# Side-chain swaps in a minibinder against a SUKH-3 immunity protein

The target was the SUKH-3 immunity protein of a toxin-antitoxin system from Actinomycetes.

Target sequence: MTPDEATEVARSCPPVSLPEDVRRVLTAVGWRSDRDVSAWVSTWLRDLYAGIPGSADRLPIHPAARELLDEFGGLSFRQLKQPGSTSGGYDVQVWPTEGRVLVDLFVAFGTDIGVPVFPLAWYEDGPGDIVCAADGRVYLLHEAGEFLIGATPDEAIIRLVRGEPFTPVDDHGEPLRH

Starting minibinder: SEEMRMLRLKMRFLYLAGKGEDFPENEEIKELVEESQAALDRLKAGEMTEETFEELEELLEELEEAVEEAEEAAQ

Predicted complex (target, then binder):
Amino acid sequence: MTPDEATEVARSCPPVSLPEDVRRVLTAVGWRSDRDVSAWVSTWLRDLYAGIPGSADRLPIHPAARELLDEFGGLSFRQLKQPGSTSGGYDVQVWPTEGRVLVDLFVAFGTDIGVPVFPLAWYEDGPGDIVCAADGRVYLLHEAGEFLIGATPDEAIIRLVRGEPFTPVDDHGEPLRH
Amino acid sequence: SEEMRMLRLKMRFLYLAGKGEDFPENEEIKELVEESQAALDRLKAGEMTEETFEELEELLEELEEAVEEAEEAAQ
Repeated sequence: MTPDEATEVARSCPPVSLPEDVRRVLTAVGWRSDRDVSAWVSTWLRDLYAGIPGSADRLPIHPAARELLDEFGGLSFRQLKQPGSTSGGYDVQVWPTEGRVLVDLFVAFGTDIGVPVFPLAWYEDGPGDIVCAADGRVYLLHEAGEFLIGATPDEAIIRLVRGEPFTPVDDHGEPLRH
Repeated sequence: SEEMRMLRLKMRFLYLAGKGEDFPENEEIKELVEESQAALDRLKAGEMTEETFEELEELLEELEEAVEEAEEAAQ
């Protein structure tokens, strides 16, 4: 077994780590446990950086965002609907979304929370931008404010697909809780 | 922060103005886009008062309603 083969296996998101209800939604829209769209992501990044002068320096992609986009990029799905709740049931479009990368917003938010962020997806409710921080936290940047979707990529994917309510955060990206 | 609030409103404006491009003959949409852009420009120039933020928020609510109405009519 070569190092490349071991690396490739290690990068796959194991099916067992995602709940069955989440896997069912993702599989219906083209996800598989070995999905890798890195070639598409590379093309998209080239186009983004060419189309927005200076963006490669201001908004470099970080490994956590790259890994998520390599697996989920190009997927579009509708959240499950939470019974008895107004949350959920909206569309999510994981990159690419042409013309919606507002570099100033992502740089400003990254500065506020002290960790660079990179855009991942568009969220129908609002609308909003879903971003990944370099440490794996995933946020929704919405007209009404900023929300933590998940403290880790796996938690964020699960909560996104399930349509669970997101946690409002302060100007430093910390949850607003009791 | 006031900067983040302004940038969030800019995001909403760009989304709604983009949808409005599907209805180029709609004068209400055109006027609301122009007024919203003018309010956003004042925020970018440093007029970050609650009055100016609320003005833009109101204009964007009106713009959203106008775009939705146009979309329903076009079905």

Every structure and binding effect described here was predicted by computation, and none was measured.

## Methionine 11 to leucine, arginine 12 to asparagine

With these swaps in the binder's first helix, the predicted interface was far less stable. Met11 had rested against the target's Leu102, Asp129 and His142, while Arg12 formed a salt bridge with its Glu143. Short, neutral asparagine cannot replace that bridge, but the variant had no reliable placement on the target, and the two effects could not be separated.

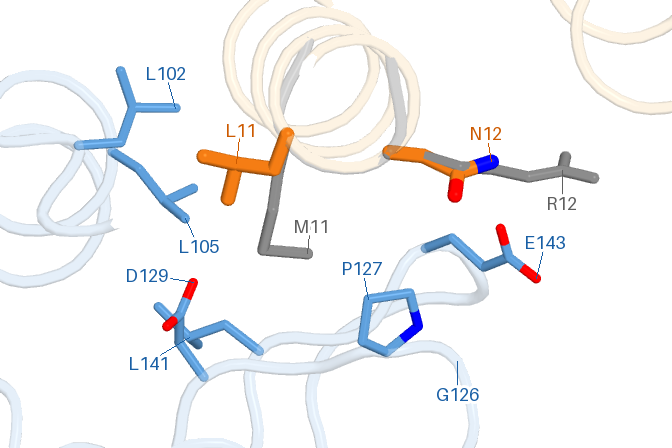
Leu11 and Asn12 overlaid on the earlier pose near target Leu102, Asp129 and Glu143, with old side chains gray, new ones orange and target residues blue. Only one of the repeated predictions is pictured each time, with dashes for its possible hydrogen bonds; some don't hold up in repeat predictions, and the text doesn't count them.

## Serine 1 to aspartate, methionine 4 to phenylalanine

Introduced together, these swaps severely impaired predicted binding, leaving the pose uncertain. The binder's Ser1, in the terminal loop, had hydrogen-bonded through its backbone to target Asp171. Its Met4 had lain against target Leu105, Ala108, Phe109 and Glu146. Aspartate may have been repelled by the acidic surroundings, or the rigid ring may have fitted poorly.

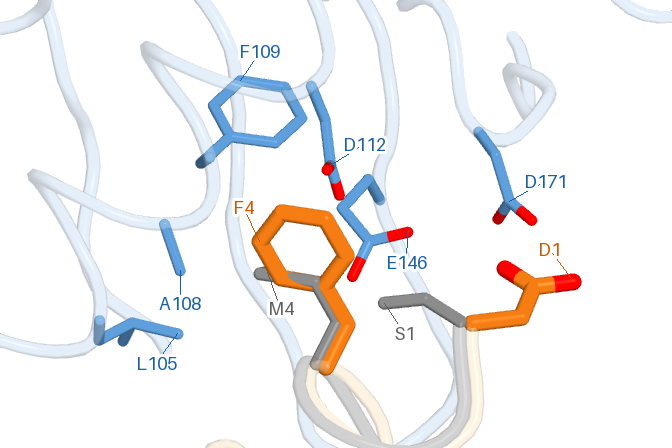
Asp1 and Phe4 overlaid on the earlier pose near target Leu105, Phe109 and Asp171.

## Arginine 8 to alanine

Against the incumbent, still the starting design, this variant was predicted to bind far more weakly. The binder's Arg8 had hydrogen-bonded to the backbone of target His142 and Glu143, touched Gly145 and formed a salt bridge with Glu146. Alanine's methyl group offers neither charge nor hydrogen bonds. No dependable pose remained, suggesting that Arg8 was an anchor.

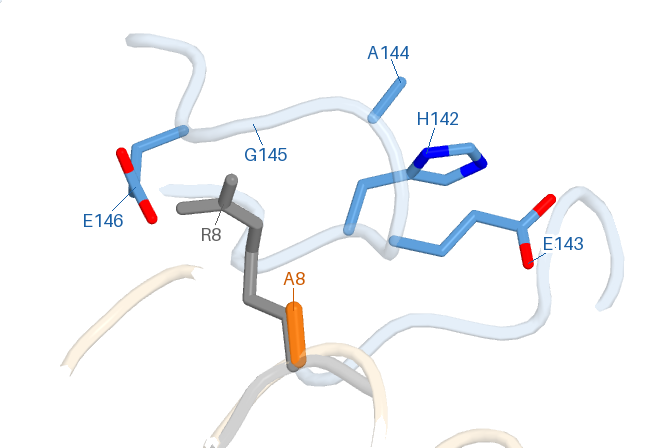
Ala8 overlaid on the earlier pose near target His142, Glu143 and Glu146.

## Serine 1 to lysine

The modelled interface was much less stable after this swap, with no settled binding position. The old contacts did not explain why: the binder's Ser1 had reached target Asp171 through its backbone, which lysine shares, and a positive charge might have seemed welcome there.

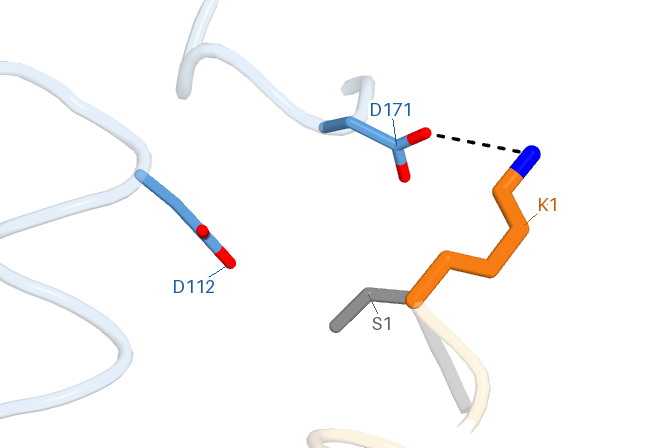
Lys1 with target Asp112 and Asp171.

## Serine 1 to lysine, leucine 7 to tryptophan, tyrosine 15 to tryptophan

In this binder, the three swaps sharply reduced predicted binding and left its placement unresolved. Leu7 had sat against the target's helical Asp104 and Leu105, and Tyr15 against its Trp122 and Pro127. Since Lys1 alone had been so damaging, the variant said little about either tryptophan.

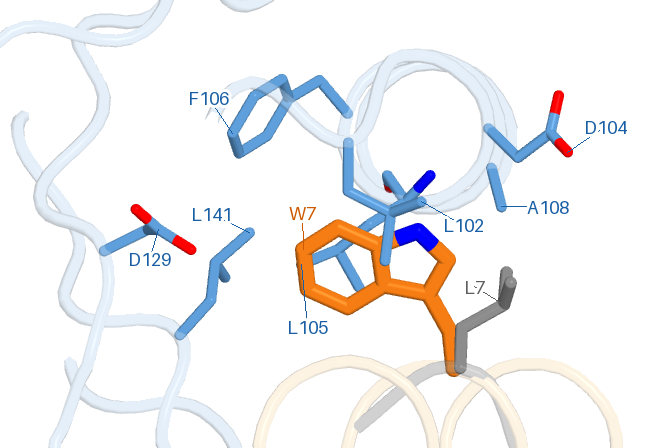
Trp7 overlaid on the earlier pose near target Asp104, Leu105 and Ala108.

## Serine 1 to aspartate, arginine 8 to lysine, methionine 11 to histidine

Compared with the incumbent, this variant was expected to bind much more weakly, and it found no convincing pose. At binder position 8, lysine kept the charge suited to target Glu146 but lacked arginine's broad hydrogen-bonding head. Asp1 and the shorter, polar His11 were also possible causes.

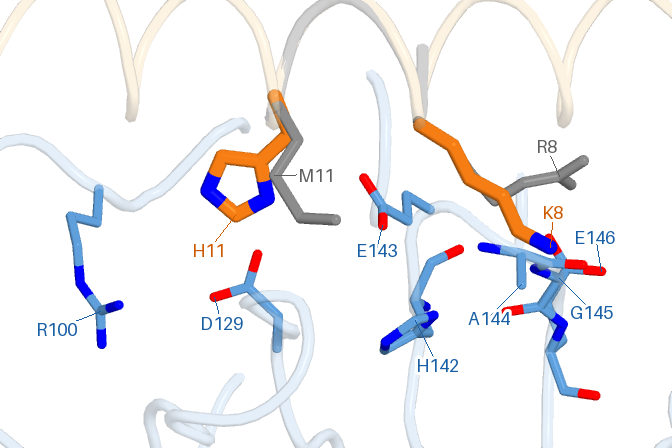
Lys8 and His11 overlaid on the earlier pose near target Asp129, His142 and Glu146.

## Methionine 11 to lysine

The predicted interface became more stable with this swap. Like methionine, the binder's Lys11 lay against target Leu102. It gave up the His142 contact but formed a salt bridge with Asp129, on a target strand. Lysine probably suited this mixed site because its hydrocarbon stem could cover the leucine while its charged tip met the acid. This variant became the incumbent.

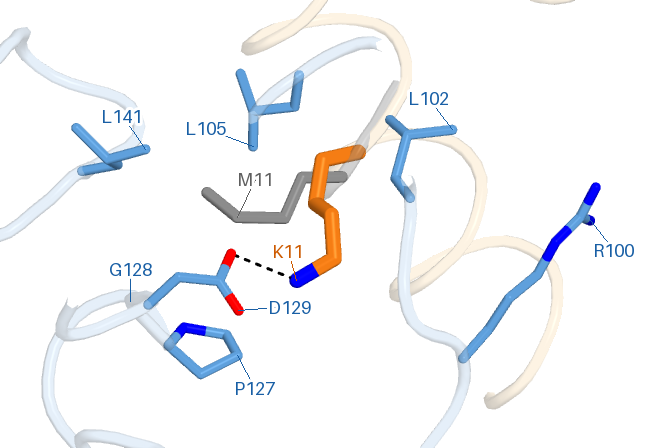
Lys11 with target Arg100, Leu102 and Asp129.

## Leucine 9 to methionine, arginine 12 to lysine, tyrosine 15 to tryptophan

Added to the incumbent, these swaps greatly improved predicted binding. The binder's Lys12 preserved the salt bridge to target Glu143 and also reached the loop at Gly126, hydrogen-bonding to its backbone. Trp15 leaned on target Pro127 as tyrosine had, and position 9 made no lasting contact either way. The new Gly126 bond was a plausible explanation, though no swap was tested alone. All three were carried forward.

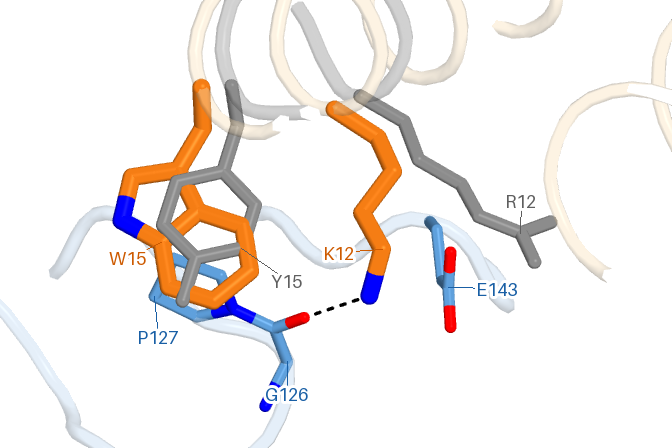
Lys12 and Trp15 with target Gly126, Pro127 and Glu143.

## Lysine 12 to arginine, leucine 14 to tyrosine, tryptophan 15 to arginine

Next to the new incumbent, this variant was predicted to bind far more weakly. The binder's Arg12 kept target Glu143 but lost Gly126. Arg15 stayed against Pro127 and also bridged to Glu143, while position 14 remained out of steady contact. Elsewhere, binder Arg8 lost its hydrogen bond to target His142, and Lys10 left Leu102. The added salt bridge apparently could not offset these losses or the missing aromatic ring.

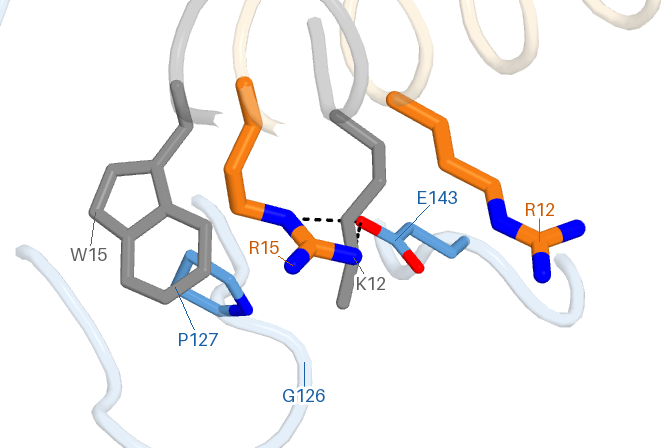
Arg12 and Arg15 with target Gly126, Pro127 and Glu143.

## Lysine 11 to methionine, lysine 44 to methionine

After these swaps, the computed interface was less stable. The binder's Met11 still touched target Leu102, but the Asp129 salt bridge disappeared, as did a hydrogen bond from binder Ser1 to target Asp112. Position 44, in the second helix, made no regular contact before or after. The result agreed with the earlier gain from Lys11 alone.

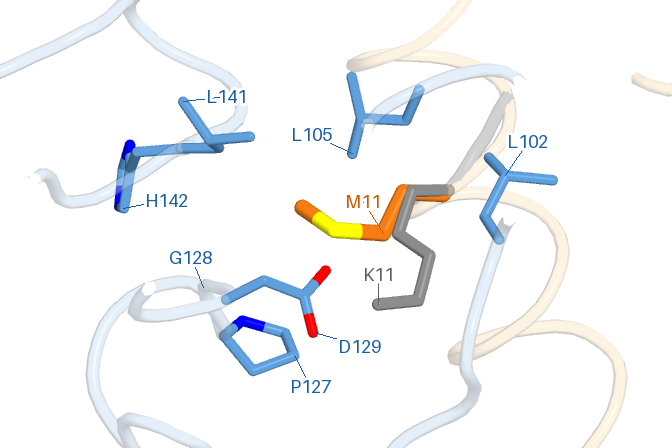
Met11 with target Leu102 and Asp129.

## Leucine 7 to tyrosine, arginine 8 to lysine, lysine 10 to glutamate

This combination impaired predicted binding. The binder's Tyr7 added target Ala108 to leucine's contacts, and Glu10 stayed beside Leu102. Lys8 retained the His142 hydrogen bond and Glu146 salt bridge but lost arginine's snug fit along His142, Gly145 and Glu146. Binder Ser1 also let go of target Asp171. Looser packing may have mattered, as may the added negative charge facing an acidic target.

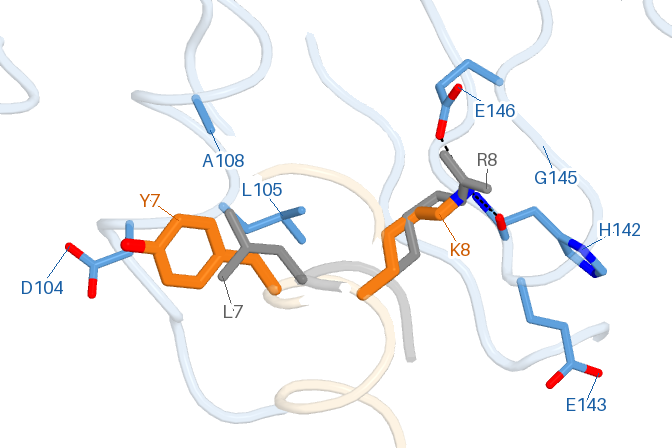
Tyr7 and Lys8 with target Leu105, Ala108, His142 and Glu146.

## Serine 1 to asparagine, lysine 11 to glutamate, lysine 12 to alanine

Relative to the incumbent, this variant's predicted binding was much weaker. The binder's Asn1 preserved serine's hydrogen bonds to target Asp112 and Asp171. Glu11, however, exchanged Leu102 for Trp122 and put a negative charge near Asp129, while Ala12 reached neither Gly126 nor Glu143. Losing the lysines' salt bridges and adding repulsion probably accounted for the drop.

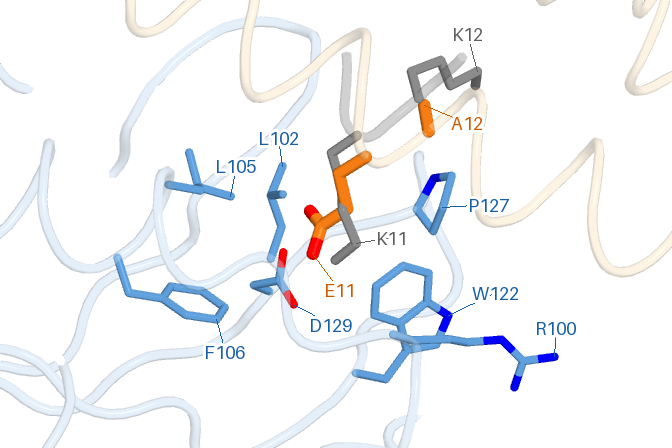
Glu11 and Ala12 with target Leu102, Trp122 and Asp129.

## Glutamate 3 to arginine, methionine 4 to valine

The modelled interface was more stable with this pair. The binder's Glu3 had only grazed target Ala108, whereas Arg3 settled against it. The smaller Val4 lost Leu105 but kept Ala108, Phe109 and Glu146. New hydrogen bonds joined the binder's Ser1 backbone to target Asp112, and its Arg8 to the Glu143 backbone, although Glu64 in its third helix came near that same acid. Closer seating or a more positive charge could explain the gain. Both swaps entered the incumbent.

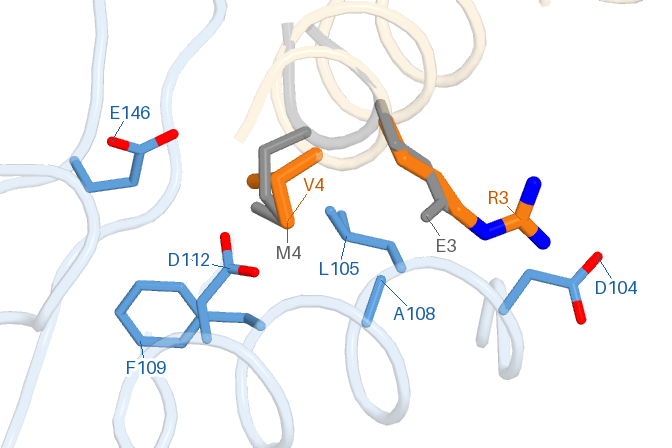
Arg3 and Val4 with target Ala108, Phe109 and Glu146.

## Arginine 3 to lysine, leucine 7 to methionine, arginine 8 to asparagine

When introduced into the incumbent, these swaps weakened predicted binding. The binder's Lys3 and Met7 kept their predecessors' contacts. Asn8 touched target Leu141 and hydrogen-bonded to His142 and Glu146, but lost the salt bridge and the bond to Glu143's backbone. Those losses plausibly outweighed a new hydrogen bond from binder Lys11 to the backbone of target Pro127.

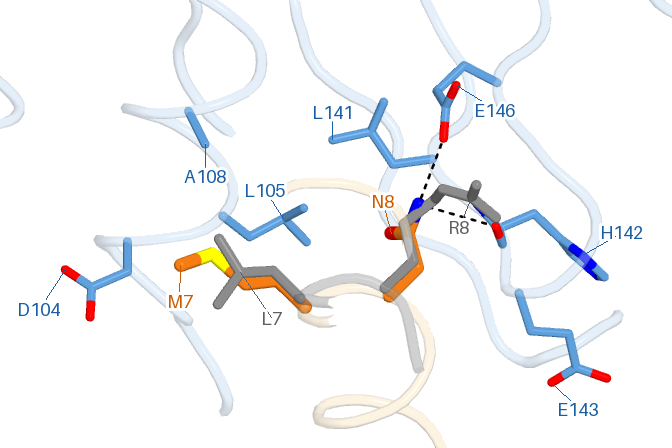
Met7 and Asn8 with target Leu105, His142 and Glu146.

## Arginine 8 to glutamate, lysine 12 to glutamate, leucine 14 to methionine

Set against the incumbent, this variant was expected to bind far more weakly and could not be placed reliably. The binder's Arg8 and Lys12 had paired with target Glu146 and Glu143, so reversing their charges probably turned attraction into repulsion. Leu14 had had no steady contact to lose.

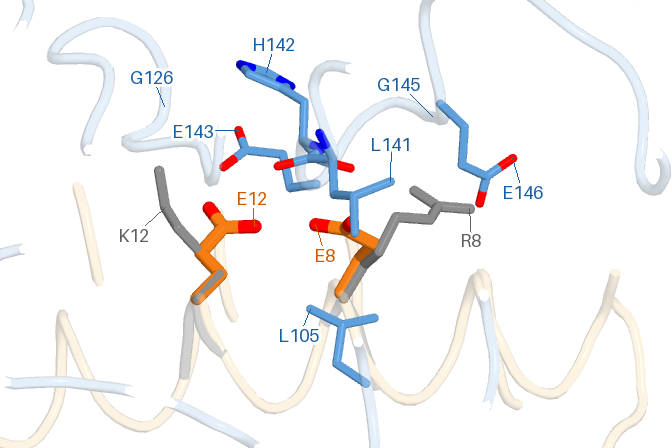
Glu8 and Glu12 overlaid on the earlier pose near target Glu143 and Glu146.

## Lysine 12 to valine, leucine 14 to isoleucine

These swaps left the predicted interface much less stable. The binder's Val12 only brushed target Glu143, without the salt bridge or the Gly126 bond, and Arg8 no longer nestled against target His142. Ile14, like leucine, made no persistent contact. Valine's short, uncharged side chain was the likelier cause, though both β-branched residues can also weaken a helix.

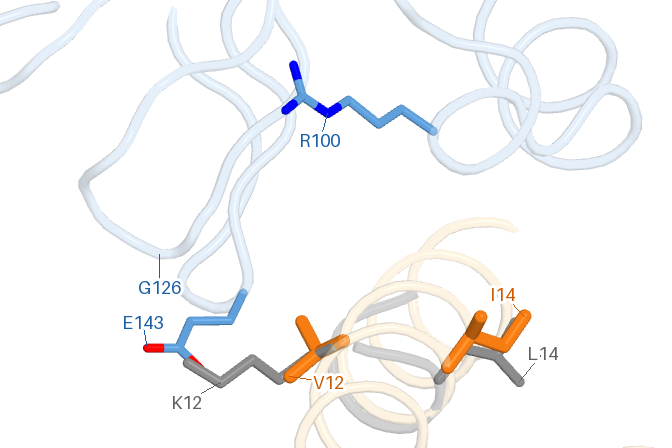
Val12 and Ile14 with target Arg100, Gly126 and Glu143.

## Leucine 7 to alanine, lysine 12 to phenylalanine

Together, these swaps badly impaired predicted binding, and no trustworthy pose emerged. The binder's Ala7 offered little to cover target Asp104 and Leu105, while Phe12 had no polar tip for Gly126 or Glu143. Either loss might have been responsible.

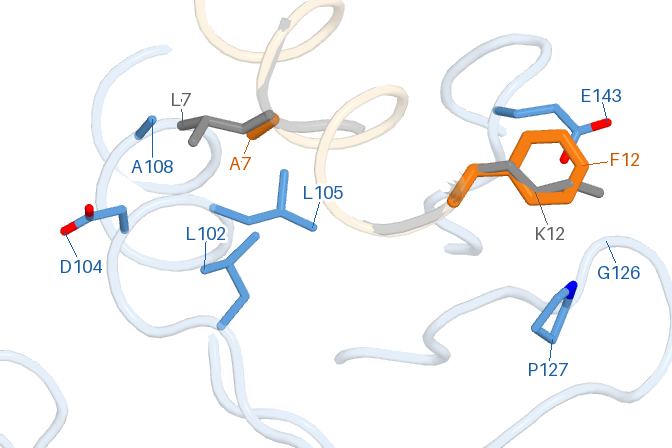
Ala7 and Phe12 overlaid on the earlier pose near target Leu105, Gly126 and Glu143.

## What the target wants from a binder

The best design was the variant that introduced Arg3 and Val4, which also inherited Met9, Lys11, Lys12 and Trp15. It had a confidently modelled interface and was predicted to bind far better than the starting design.

Final sequence: SERVRMLRMKKKFLWLAGKGEDFPENEEIKELVEESQAALDRLKAGEMTEETFEELEELLEELEEAVEEAEEAAQ

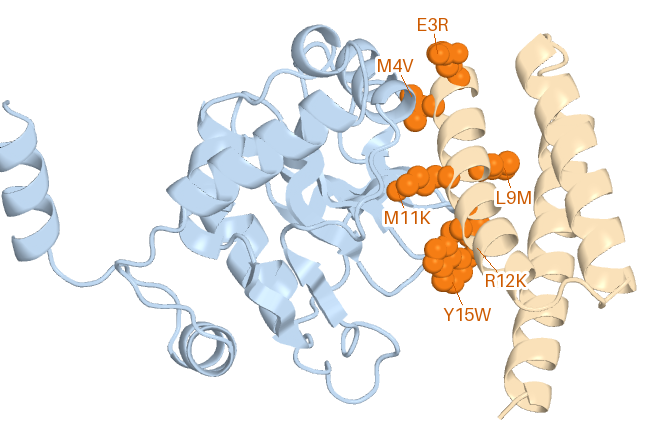
The final complex, with the target pale blue, the binder pale orange and side chains that differ from the start as orange spheres.

The predictions favored a first helix presenting long, positive side chains to the target's acids. Binder position 8 did best with arginine, which engaged target Glu146 and the backbone of His142 and Glu143. Lysine suited position 11, spanning target Leu102 and Asp129, and position 12, linking Gly126 and Glu143. Only positions 8 and 11 of these were probed by single swaps.

Around that core, the predictions favored the binder's Val4 against target Ala108 and Phe109, Leu7 against Leu105, and Trp15 against Pro127. Binder Arg3 and Lys10 added contacts with target Ala108 and Leu102, respectively. These preferences all came from combined swaps and were less certain. Small, polar Ser1 sat well beside target Asp112 and Asp171.

The predictions argued against charged replacements at binder position 1, acids at 8, 11 or 12, and short or greasy side chains that gave up those salt bridges. Positive charge alone was not enough: the favored side chains also had the shape and reach to fit the target's surface and backbone.